Mutating a minibinder against a bacterial R3H domain-containing protein

The surface that the binder covered on this bacterial R3H domain-containing protein was mostly helical, with a hydrophobic middle and polar, often basic, side chains around the rim. The binder, 67 residues long, laid two helices across it. Every structure and outcome here reflects how a computer model saw the interface, and none was measured at the bench.

Target sequence: MSEQHAIPDESLTGFSATGTDLEALRDQLREQAGGAELYYQEDPAEDGSGTVTVHAWPRTQVMDLIYRLAFPVVRIFDNRAQLKIKSNRAVTDFFVMINSRRSGQFIGQHGRTLDAVETLIGHSVSRRFPRWVNLTVDIDNYRRKRQSFLENMVTKIIRDIEYDHKERPVPGLLPKERRFVHHFLTDHPYLTTESRGDTRDTRTLFILPRSDIQE

Starting binder sequence: MKKKKKKKKKKKKKRKKIIKKVKALLEALAKAASKGGNEEDVKQLVDEIIDWIEEEAERLRKFEADQ

The predicted pose of the binder on its target:
Amino acid sequence: MSEQHAIPDESLTGFSATGTDLEALRDQLREQAGGAELYYQEDPAEDGSGTVTVHAWPRTQVMDLIYRLAFPVVRIFDNRAQLKIKSNRAVTDFFVMINSRRSGQFIGQHGRTLDAVETLIGHSVSRRFPRWVNLTVDIDNYRRKRQSFLENMVTKIIRDIEYDHKERPVPGLLPKERRFVHHFLTDHPYLTTESRGDTRDTRTLFILPRSDIQE
Amino acid sequence: MKKKKKKKKKKKKKRKKIIKKVKALLEALAKAASKGGNEEDVKQLVDEIIDWIEEEAERLRKFEADQ
Repeated sequence: MSEQHAIPDESLTGFSATGTDLEALRDQLREQAGGAELYYQEDPAEDGSGTVTVHAWPRTQVMDLIYRLAFPVVRIFDNRAQLKIKSNRAVTDFFVMINSRRSGQFIGQHGRTLDAVETLIGHSVSRRFPRWVNLTVDIDNYRRKRQSFLENMVTKIIRDIEYDHKERPVPGLLPKERRFVHHFLTDHPYLTTESRGDTRDTRTLFILPRSDIQE
Repeated sequence: MKKKKKKKKKKKKKRKKIIKKVKALLEALAKAASKGGNEEDVKQLVDEIIDWIEEEAERLRKFEADQ
């Protein structure tokens, strides 16, 4: 049942070096790793000395760990899902890429389930490291598709308001999406946004003509 | 033939029940994370959910293998 609790002993063989020159420390760690691509975490001393401990792990070991930790979560939703782990070229960000015939169940209403899955996997992975691991979970390119959808929807709403000068709701947004739309319209000459509702979870964003301009 | 159909139906019912519970746990996590971040409560809930998922995934694997 708990056969995988020894993850640092089995799957992560880390290196570390302490000093004040980050580039020298990274060079030292690269040499120790025999040229393997490394994921780094920097842990500055809290004594003001300028000393930092740099931890490093082989990129492939981190990716294998992420795969292993994400796998049970993905398997619960779809036993036949495909799971792939990627990183950017700098090895600073990791991506959990899911393909599934049941993608709607992973995504949930307005992407809420996918965000929760990302939170879950992100914490599961990050608790194995001294610091947070930047990790994104996506399925069938949903996050890029969702952003494009949101931009198009807002553009259409703006056109409608320019035509009839009536406020419009923008329903079905996550709190972070409401903040995005608000920011998107900060400098708009005639329109502003306003969140309405009893709680942060139930608030609906509105796009409306600015009353302070009195136009 | 009858035994195979009964085993397959049992397996599907168990997985459906597990998925329903996982979605409920994920909804609770999303709610906790959105309340302005009692980070300790979110972290504790994550640990509980992961432990539960790992146990249920192992139970499901054993159930399917024994059938």

The binder's first helix ran from the target's Ile76 and Phe77 toward Ala116 and Leu120. Its second helix lay across the target's His123, Leu120, Val73 and Pro72. Each round mutated the best design so far, called the template, and was compared with it.

In round 1, the predicted binding outcome for p.Lys43Asn, against the starting template, was a gain. Lys43, on the second helix, had made no lasting contact, whereas Asn43 formed a hydrogen bond with the target's His123. A short amide is less mobile than lysine and adds no positive charge near a basic rim, either of which may have helped. The variant became the template.

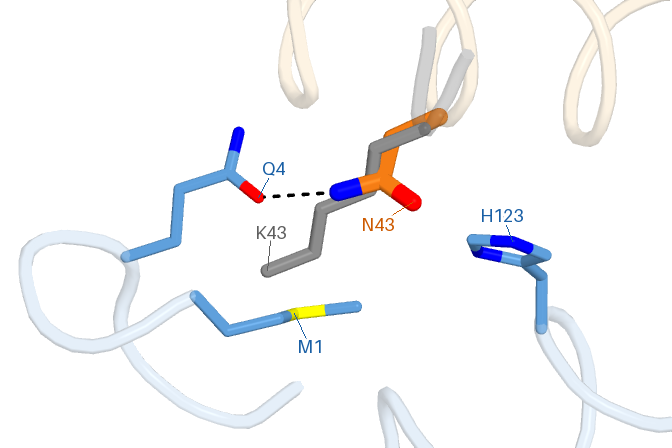
The p.Lys43Asn site, with the old side chain in gray, the new one in orange, and target residues Met1, Gln4 and His123 in blue. Dashes in these pictures mark polar contacts in a single prediction; the text follows the consensus of the predictions, so the two can differ.

In round 2, the p.Val46Leu variant was expected to bind far less tightly than the template. Val46, in the second helix, had rested on the target's Leu120 and His123, and leucine reached Thr119 as well. Although new contacts formed nearby, the first helix lost some with the target's Ile76 and Phe77. The longer side chain may have wedged the binder away from that patch, and it was dropped.

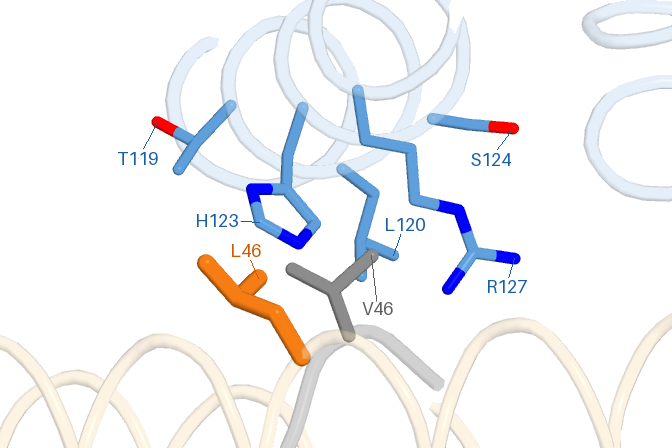
The p.Val46Leu site with target residues Thr119, Leu120, His123, Ser124 and Arg127.

Round 3 brought p.Glu39Asn/p.Glu64Arg, which, relative to the template, probably bound worse according to the prediction. At opposite ends of the second helix, Glu39 had touched the target's Met1 and Glu64 had grazed Asn79. Neither replacement found a steady partner. The binder shifted, and its Lys23 lost a hydrogen bond to the target's Gln105. Making the binder more positive may have suited the basic rim poorly, but neither mutation could be blamed alone. The template stood.

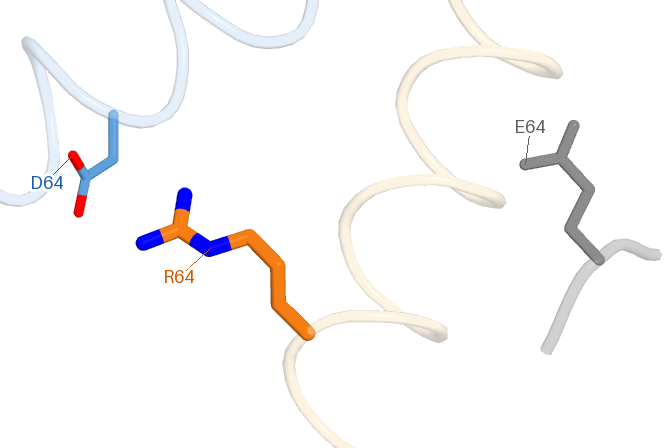
The p.Glu64Arg site with the target's Asp64, the old binder overlaid on the new pose.

For round 4's variant, p.Lys35His/p.Ile50Lys, computed affinity was lower than the template's. His35, on the first helix, turned a faint contact with the target's Asp201 into a hydrogen bond. On the second helix, Ile50 had leaned on the target's Leu120 and Ser124, while Lys50 kept only Ser124. Placing a charge beside a hydrophobic patch was the likelier cost, though the pairing left that unproven. Neither mutation was kept.

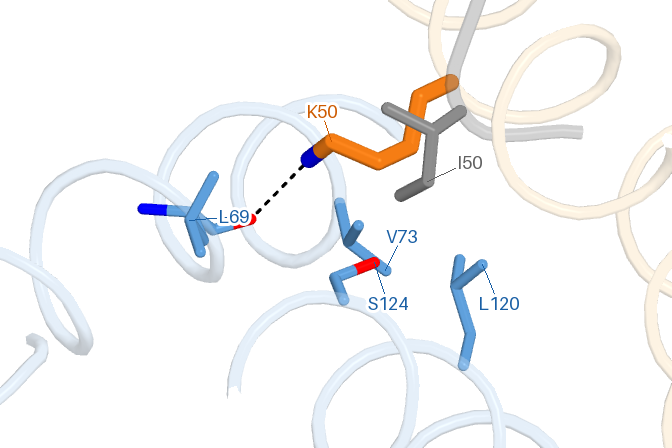
The p.Ile50Lys site with target residues Leu69, Val73, Leu120 and Ser124.

In round 5, the modelled outcome for p.Val46Ala was a gain in binding over the template. Alanine gave up valine's contact with the target's Leu120 but kept His123. Next door, the binder's Asp47 gained a hydrogen bond to Ser124 and a salt bridge to Arg128, and Asn43 settled against Arg127. Together with the leucine result, this suggested that a small side chain let the second helix sit closer to its polar partners. Ala46 was carried forward.

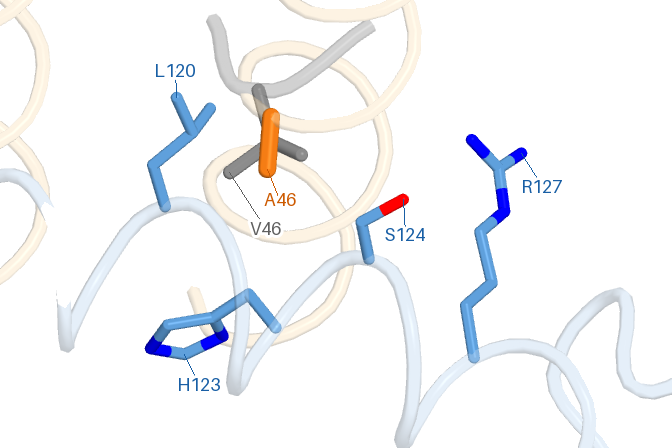
The p.Val46Ala site with target residues Leu120, His123, Ser124 and Arg127.

In round 6, p.Arg15Met/p.Leu29Asn was predicted to bind much more weakly than the template. Arg15 had hydrogen-bonded to the backbone of the target's Arg75 and Ile76, which methionine's side chain cannot do. Leu29 had covered the target's Thr119 and Leu120, a job ill suited to a small polar amide. The model could not place the variant reliably, perhaps because both ends of the first helix's contact strip had been disturbed. The pair was discarded.

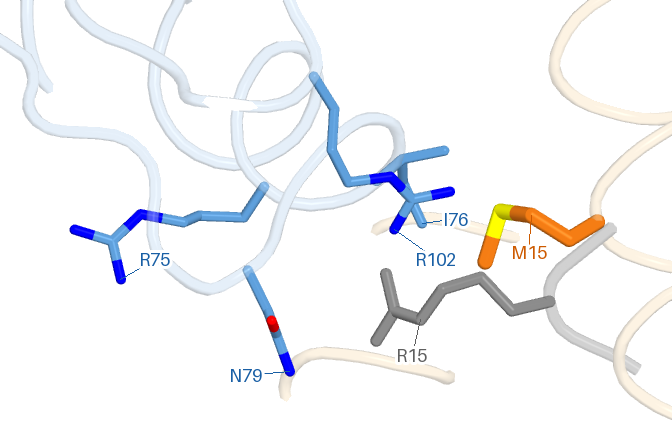
The p.Arg15Met site with target residues Arg75, Ile76, Asn79 and Arg102, the variant overlaid on the earlier pose.

Round 7 tried p.Leu29Gln/p.Glu54Met, a probably weaker binder than the template in the model's view. Gln29 hydrogen-bonded to the target's Thr119 but lost leucine's contact with Leu120. Met54, on the second helix, added Leu69 to the Pro72 contact that glutamate had made. The binder moved, and Arg15 lost its backbone hydrogen bonds. Both polar replacements of Leu29 had now fared poorly, hinting at a need for hydrophobic cover, although neither was tested alone. The template was unchanged.

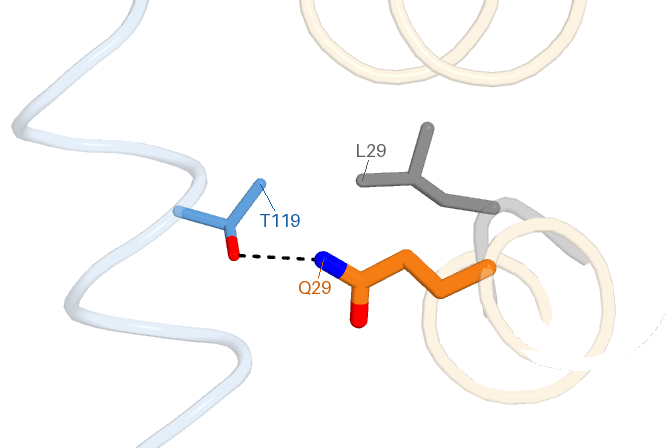
The p.Leu29Gln site with the target's Thr119, the old binder overlaid on the new pose.

For p.Glu39Leu/p.Ile53Ala, in round 8, predicted affinity was higher than the template's. Position 39 only brushed the target's His123 before and after. Ala53 kept isoleucine's contacts with the target's Pro72 and Val73 but released Ile76, which the binder's Val22 and Trp52 now reached. Less bulk may have let those neighbors close in, but removing a glutamate could also have mattered. Both mutations entered the template.

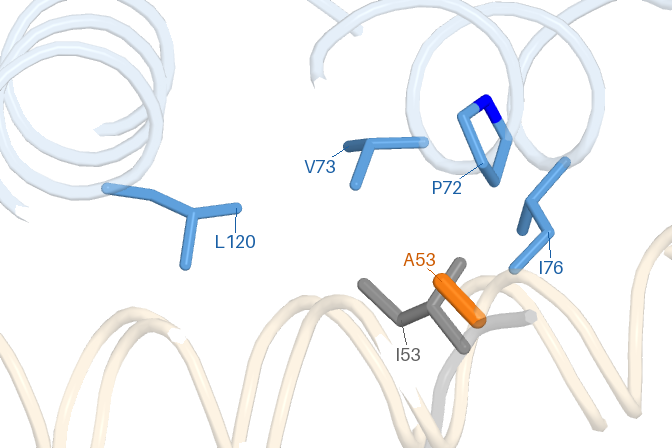
The p.Ile53Ala site with target residues Pro72, Val73, Ile76 and Leu120.

In round 9, the computed binding outcome for p.Val22Ile against the template was a wash. Isoleucine preserved this first-helix position's contacts with the target's Ile76 and Phe77 and extended to Val73. There was apparently room for another methyl group but little reward for it, so Val22 stayed.

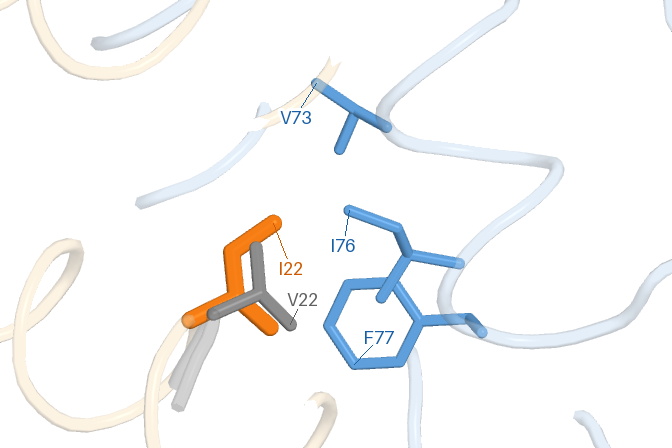
The p.Val22Ile site with target residues Val73, Ile76 and Phe77.

Round 10's variant, p.Ala46Arg/p.Glu54Ser, was expected to bind far less tightly than the template. Ala46 had nestled against the target's His123 and Ser124, and Glu54 against Pro72, but the variant had no dependable bound arrangement. A long, positive side chain in a tight spot near the target's Arg127 was the natural suspect, although Ser54 may have contributed. Both were rejected.

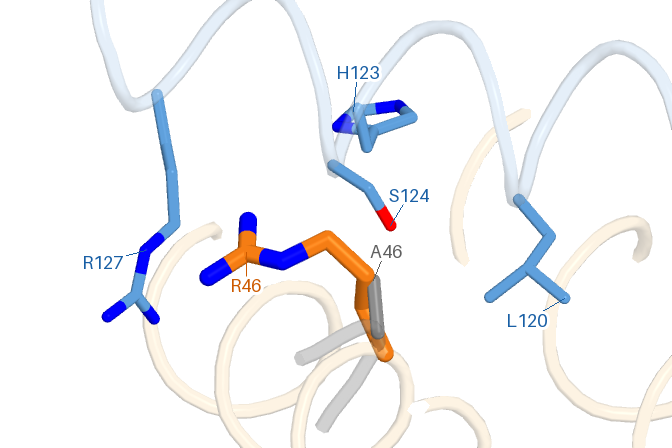
The p.Ala46Arg site with target residues Leu120, His123, Ser124 and Arg127.

In round 11, p.Ile18Ser probably bound about as well as the template, by prediction. Ile18, on the first helix, had lain against the target's Ile76, which serine hardly reached. The binder's Glu56 picked up contact with Ile76, while Ala46 lost its contacts with His123 and Ser124. Ile18 seemed dispensable, perhaps because other residues also covered Ile76, but the template retained it.

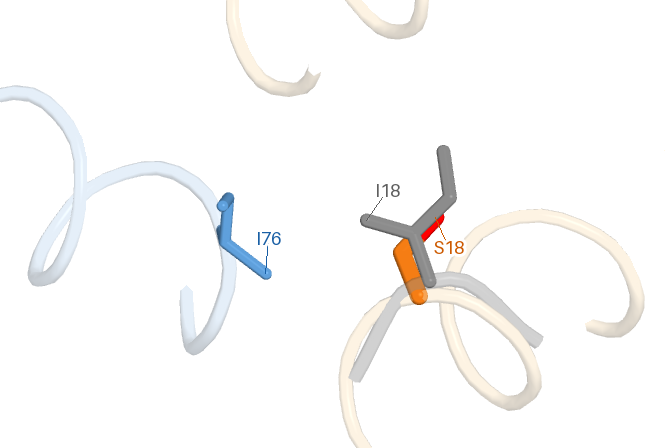
The p.Ile18Ser site with the target's Ile76.

For p.Asn43Leu/p.Ala46Leu, in round 12, modelled affinity was far below the template's. Leucine could not reproduce Asn43's hydrogen bond to the target's His123, and it put bulk back where Ala46 had met His123 and Ser124. No trustworthy complex emerged. Since Leu46 had already been costly alone, this said little about Leu43 itself. Neither was adopted.

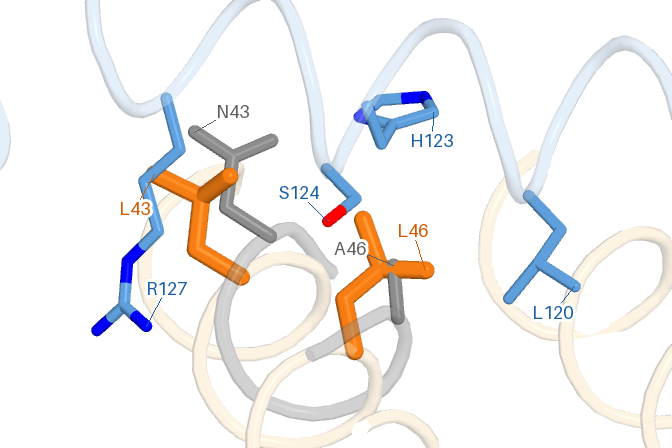
The p.Asn43Leu/p.Ala46Leu sites with target residues Leu120, His123, Ser124 and Arg127, the variant overlaid on the earlier pose.

In round 13, the predicted outcome for p.Val42Pro was a large loss of binding against the template. Val42 had touched the target's His123 from early in the second helix, and with proline the binder's placement became uncertain. Proline lacks the backbone NH that helical hydrogen bonding uses, so it may have distorted the stretch carrying Asn43 and Ala46. Valine remained.

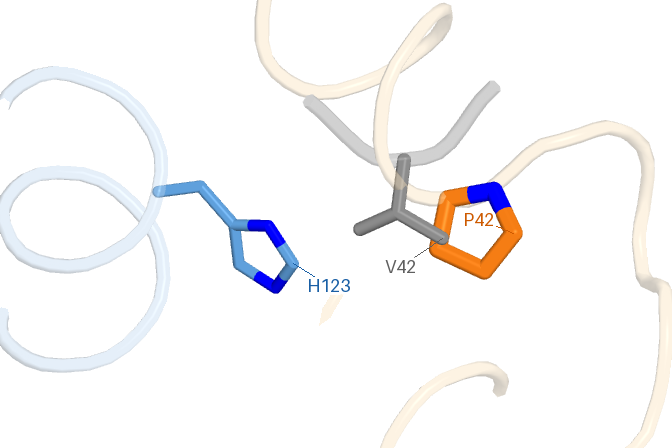
The p.Val42Pro site with the target's His123.

In round 14, the p.Ala57Tyr variant was expected to bind about as tightly as the template. Ala57, late in the second helix, had skimmed the target's Pro72 and Ile76, whereas tyrosine spread over Phe71, Pro72, Arg75 and Ile76. Meanwhile the binder's Trp52 lost Ile76 and Ala53 lost Val73. The ring seemed to trade old packing for new, and it was not kept.

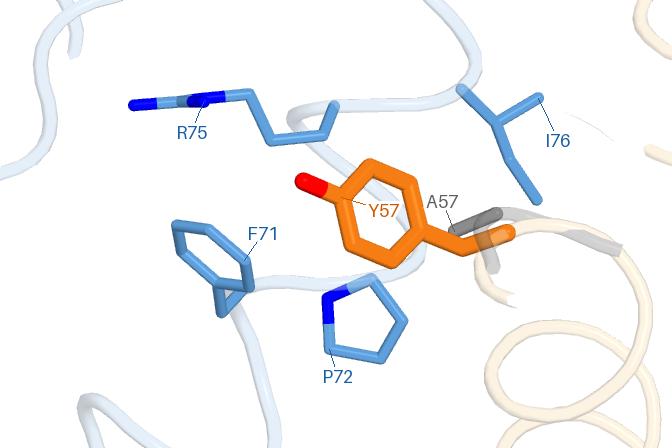
The p.Ala57Tyr site with target residues Phe71, Pro72, Arg75 and Ile76.

Round 15 introduced p.Ile19Val/p.Val42Ile, which, relative to the template, probably bound about the same in the model. Val19, on the first helix, still met the target's Ile76 and Phe77, and Ile42 still met His123. The binder's Gln44 gained a hydrogen bond to Arg127 without evident benefit. These conservative swaps appeared tolerable as a pair, and the template stayed.

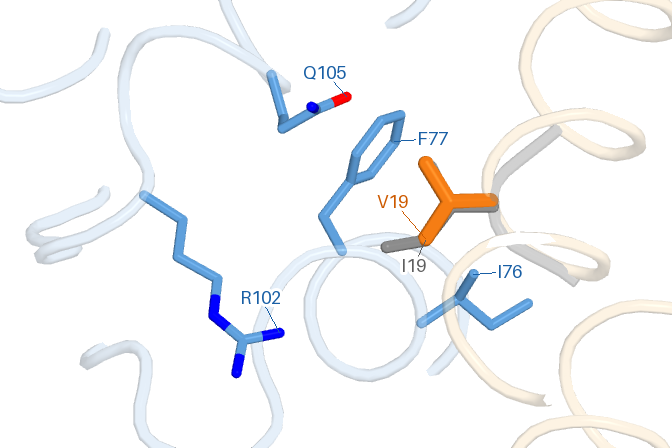
The p.Ile19Val site with target residues Ile76, Phe77, Arg102 and Gln105.

For p.Leu26Phe, in round 16, computed affinity was much lower than the template's. Leu26, on the first helix, had sat among the target's Phe77, Ala116, Val117 and Leu120. Phenylalanine kept these and added Val73, while the binder's Lys23 moved its hydrogen bond from the side chain of the target's Gln105 to its backbone. The contacts did not explain so large a drop, though a rigid ring may have fitted the hollow badly. Leu26 was retained.

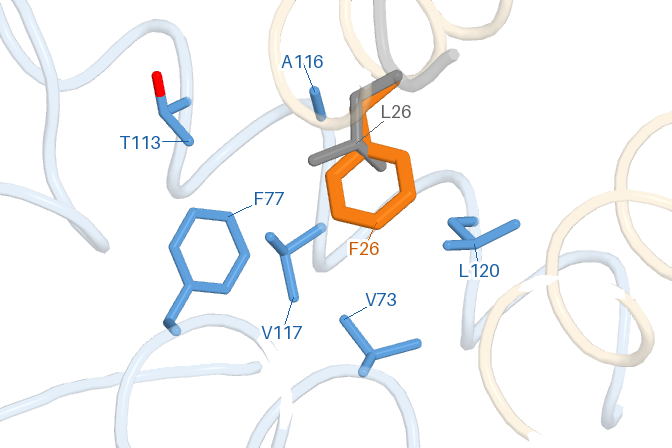
The p.Leu26Phe site with target residues Val73, Phe77, Thr113, Ala116, Val117 and Leu120.

In round 17, the predicted binding outcome for p.Ile50Val was a draw with the template. Like isoleucine, valine touched the target's Leu69 and Leu120. Beside the earlier lysine variant, this suggested that hydrophobic character mattered more here than exact length. The template kept Ile50.

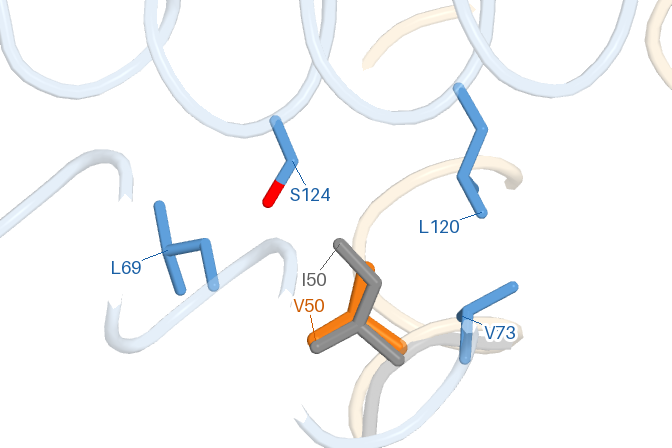
The p.Ile50Val site with target residues Leu69, Val73, Leu120 and Ser124.

In round 18, p.Asn43His was expected to bind about as well as the template. Histidine preserved asparagine's hydrogen bond to the target's His123 and its contact with Arg127. It added hydrogen bonds to Gln4 and the His123 backbone, and touched Trp132. These extras brought no clear advantage, perhaps because exposed polar groups already bond well with water. Asn43 stayed.

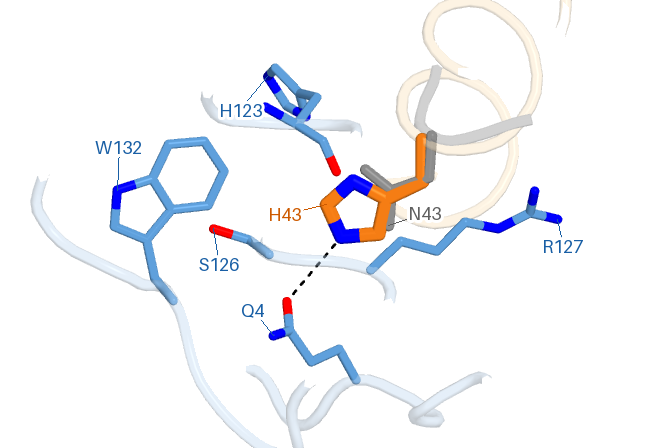
The p.Asn43His site with target residues Gln4, His123, Ser126, Arg127 and Trp132.

The best design overall was therefore the template from round 8, carrying p.Glu39Leu/p.Lys43Asn/p.Val46Ala/p.Ile53Ala. It was predicted to bind far better than the starting design, with a confidently modelled interface.

Final binder sequence: MKKKKKKKKKKKKKRKKIIKKVKALLEALAKAASKGGNLEDVNQLADEIIDWAEEEAERLRKFEADQ

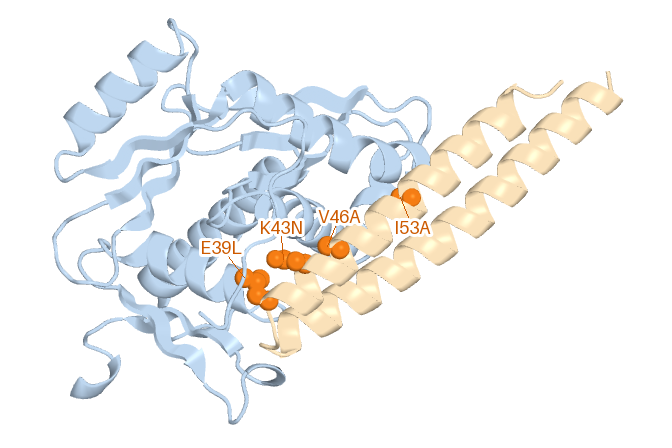
The whole final complex, with the target in pale blue, the binder in pale orange, and side chains that differ from the start as orange spheres.

Taken together, the predictions favored aliphatic side chains over the target's hydrophobic middle. The binder's positions 19 and 22 covered Ile76 and Phe77, with either valine or isoleucine tolerated, and the same choice served at 50, against Leu69 and Leu120. Leucine was preferred to phenylalanine at 26. Leu29 over Thr119 and Leu120, and Arg15 bonding to the target's backbone, also looked worth keeping, though they were changed only in paired mutations.

Along the second helix, the predictions favored a close fit: alanine at 46, and possibly at 53, whose change came together with Leu39. The target's polar rim was suited by asparagine or histidine at 43, facing His123, and in the final model its Arg127 and Arg128 paired with the binder's Asp47, with Glu40 also reaching Arg127. The things to avoid were bulk at 46, phenylalanine at 26, proline at 42 and, less certainly, polar or charged side chains at 29 and 50. Extra contacts alone were a poor guide to predicted affinity, which seemed to depend more on letting both helices sit snugly at once.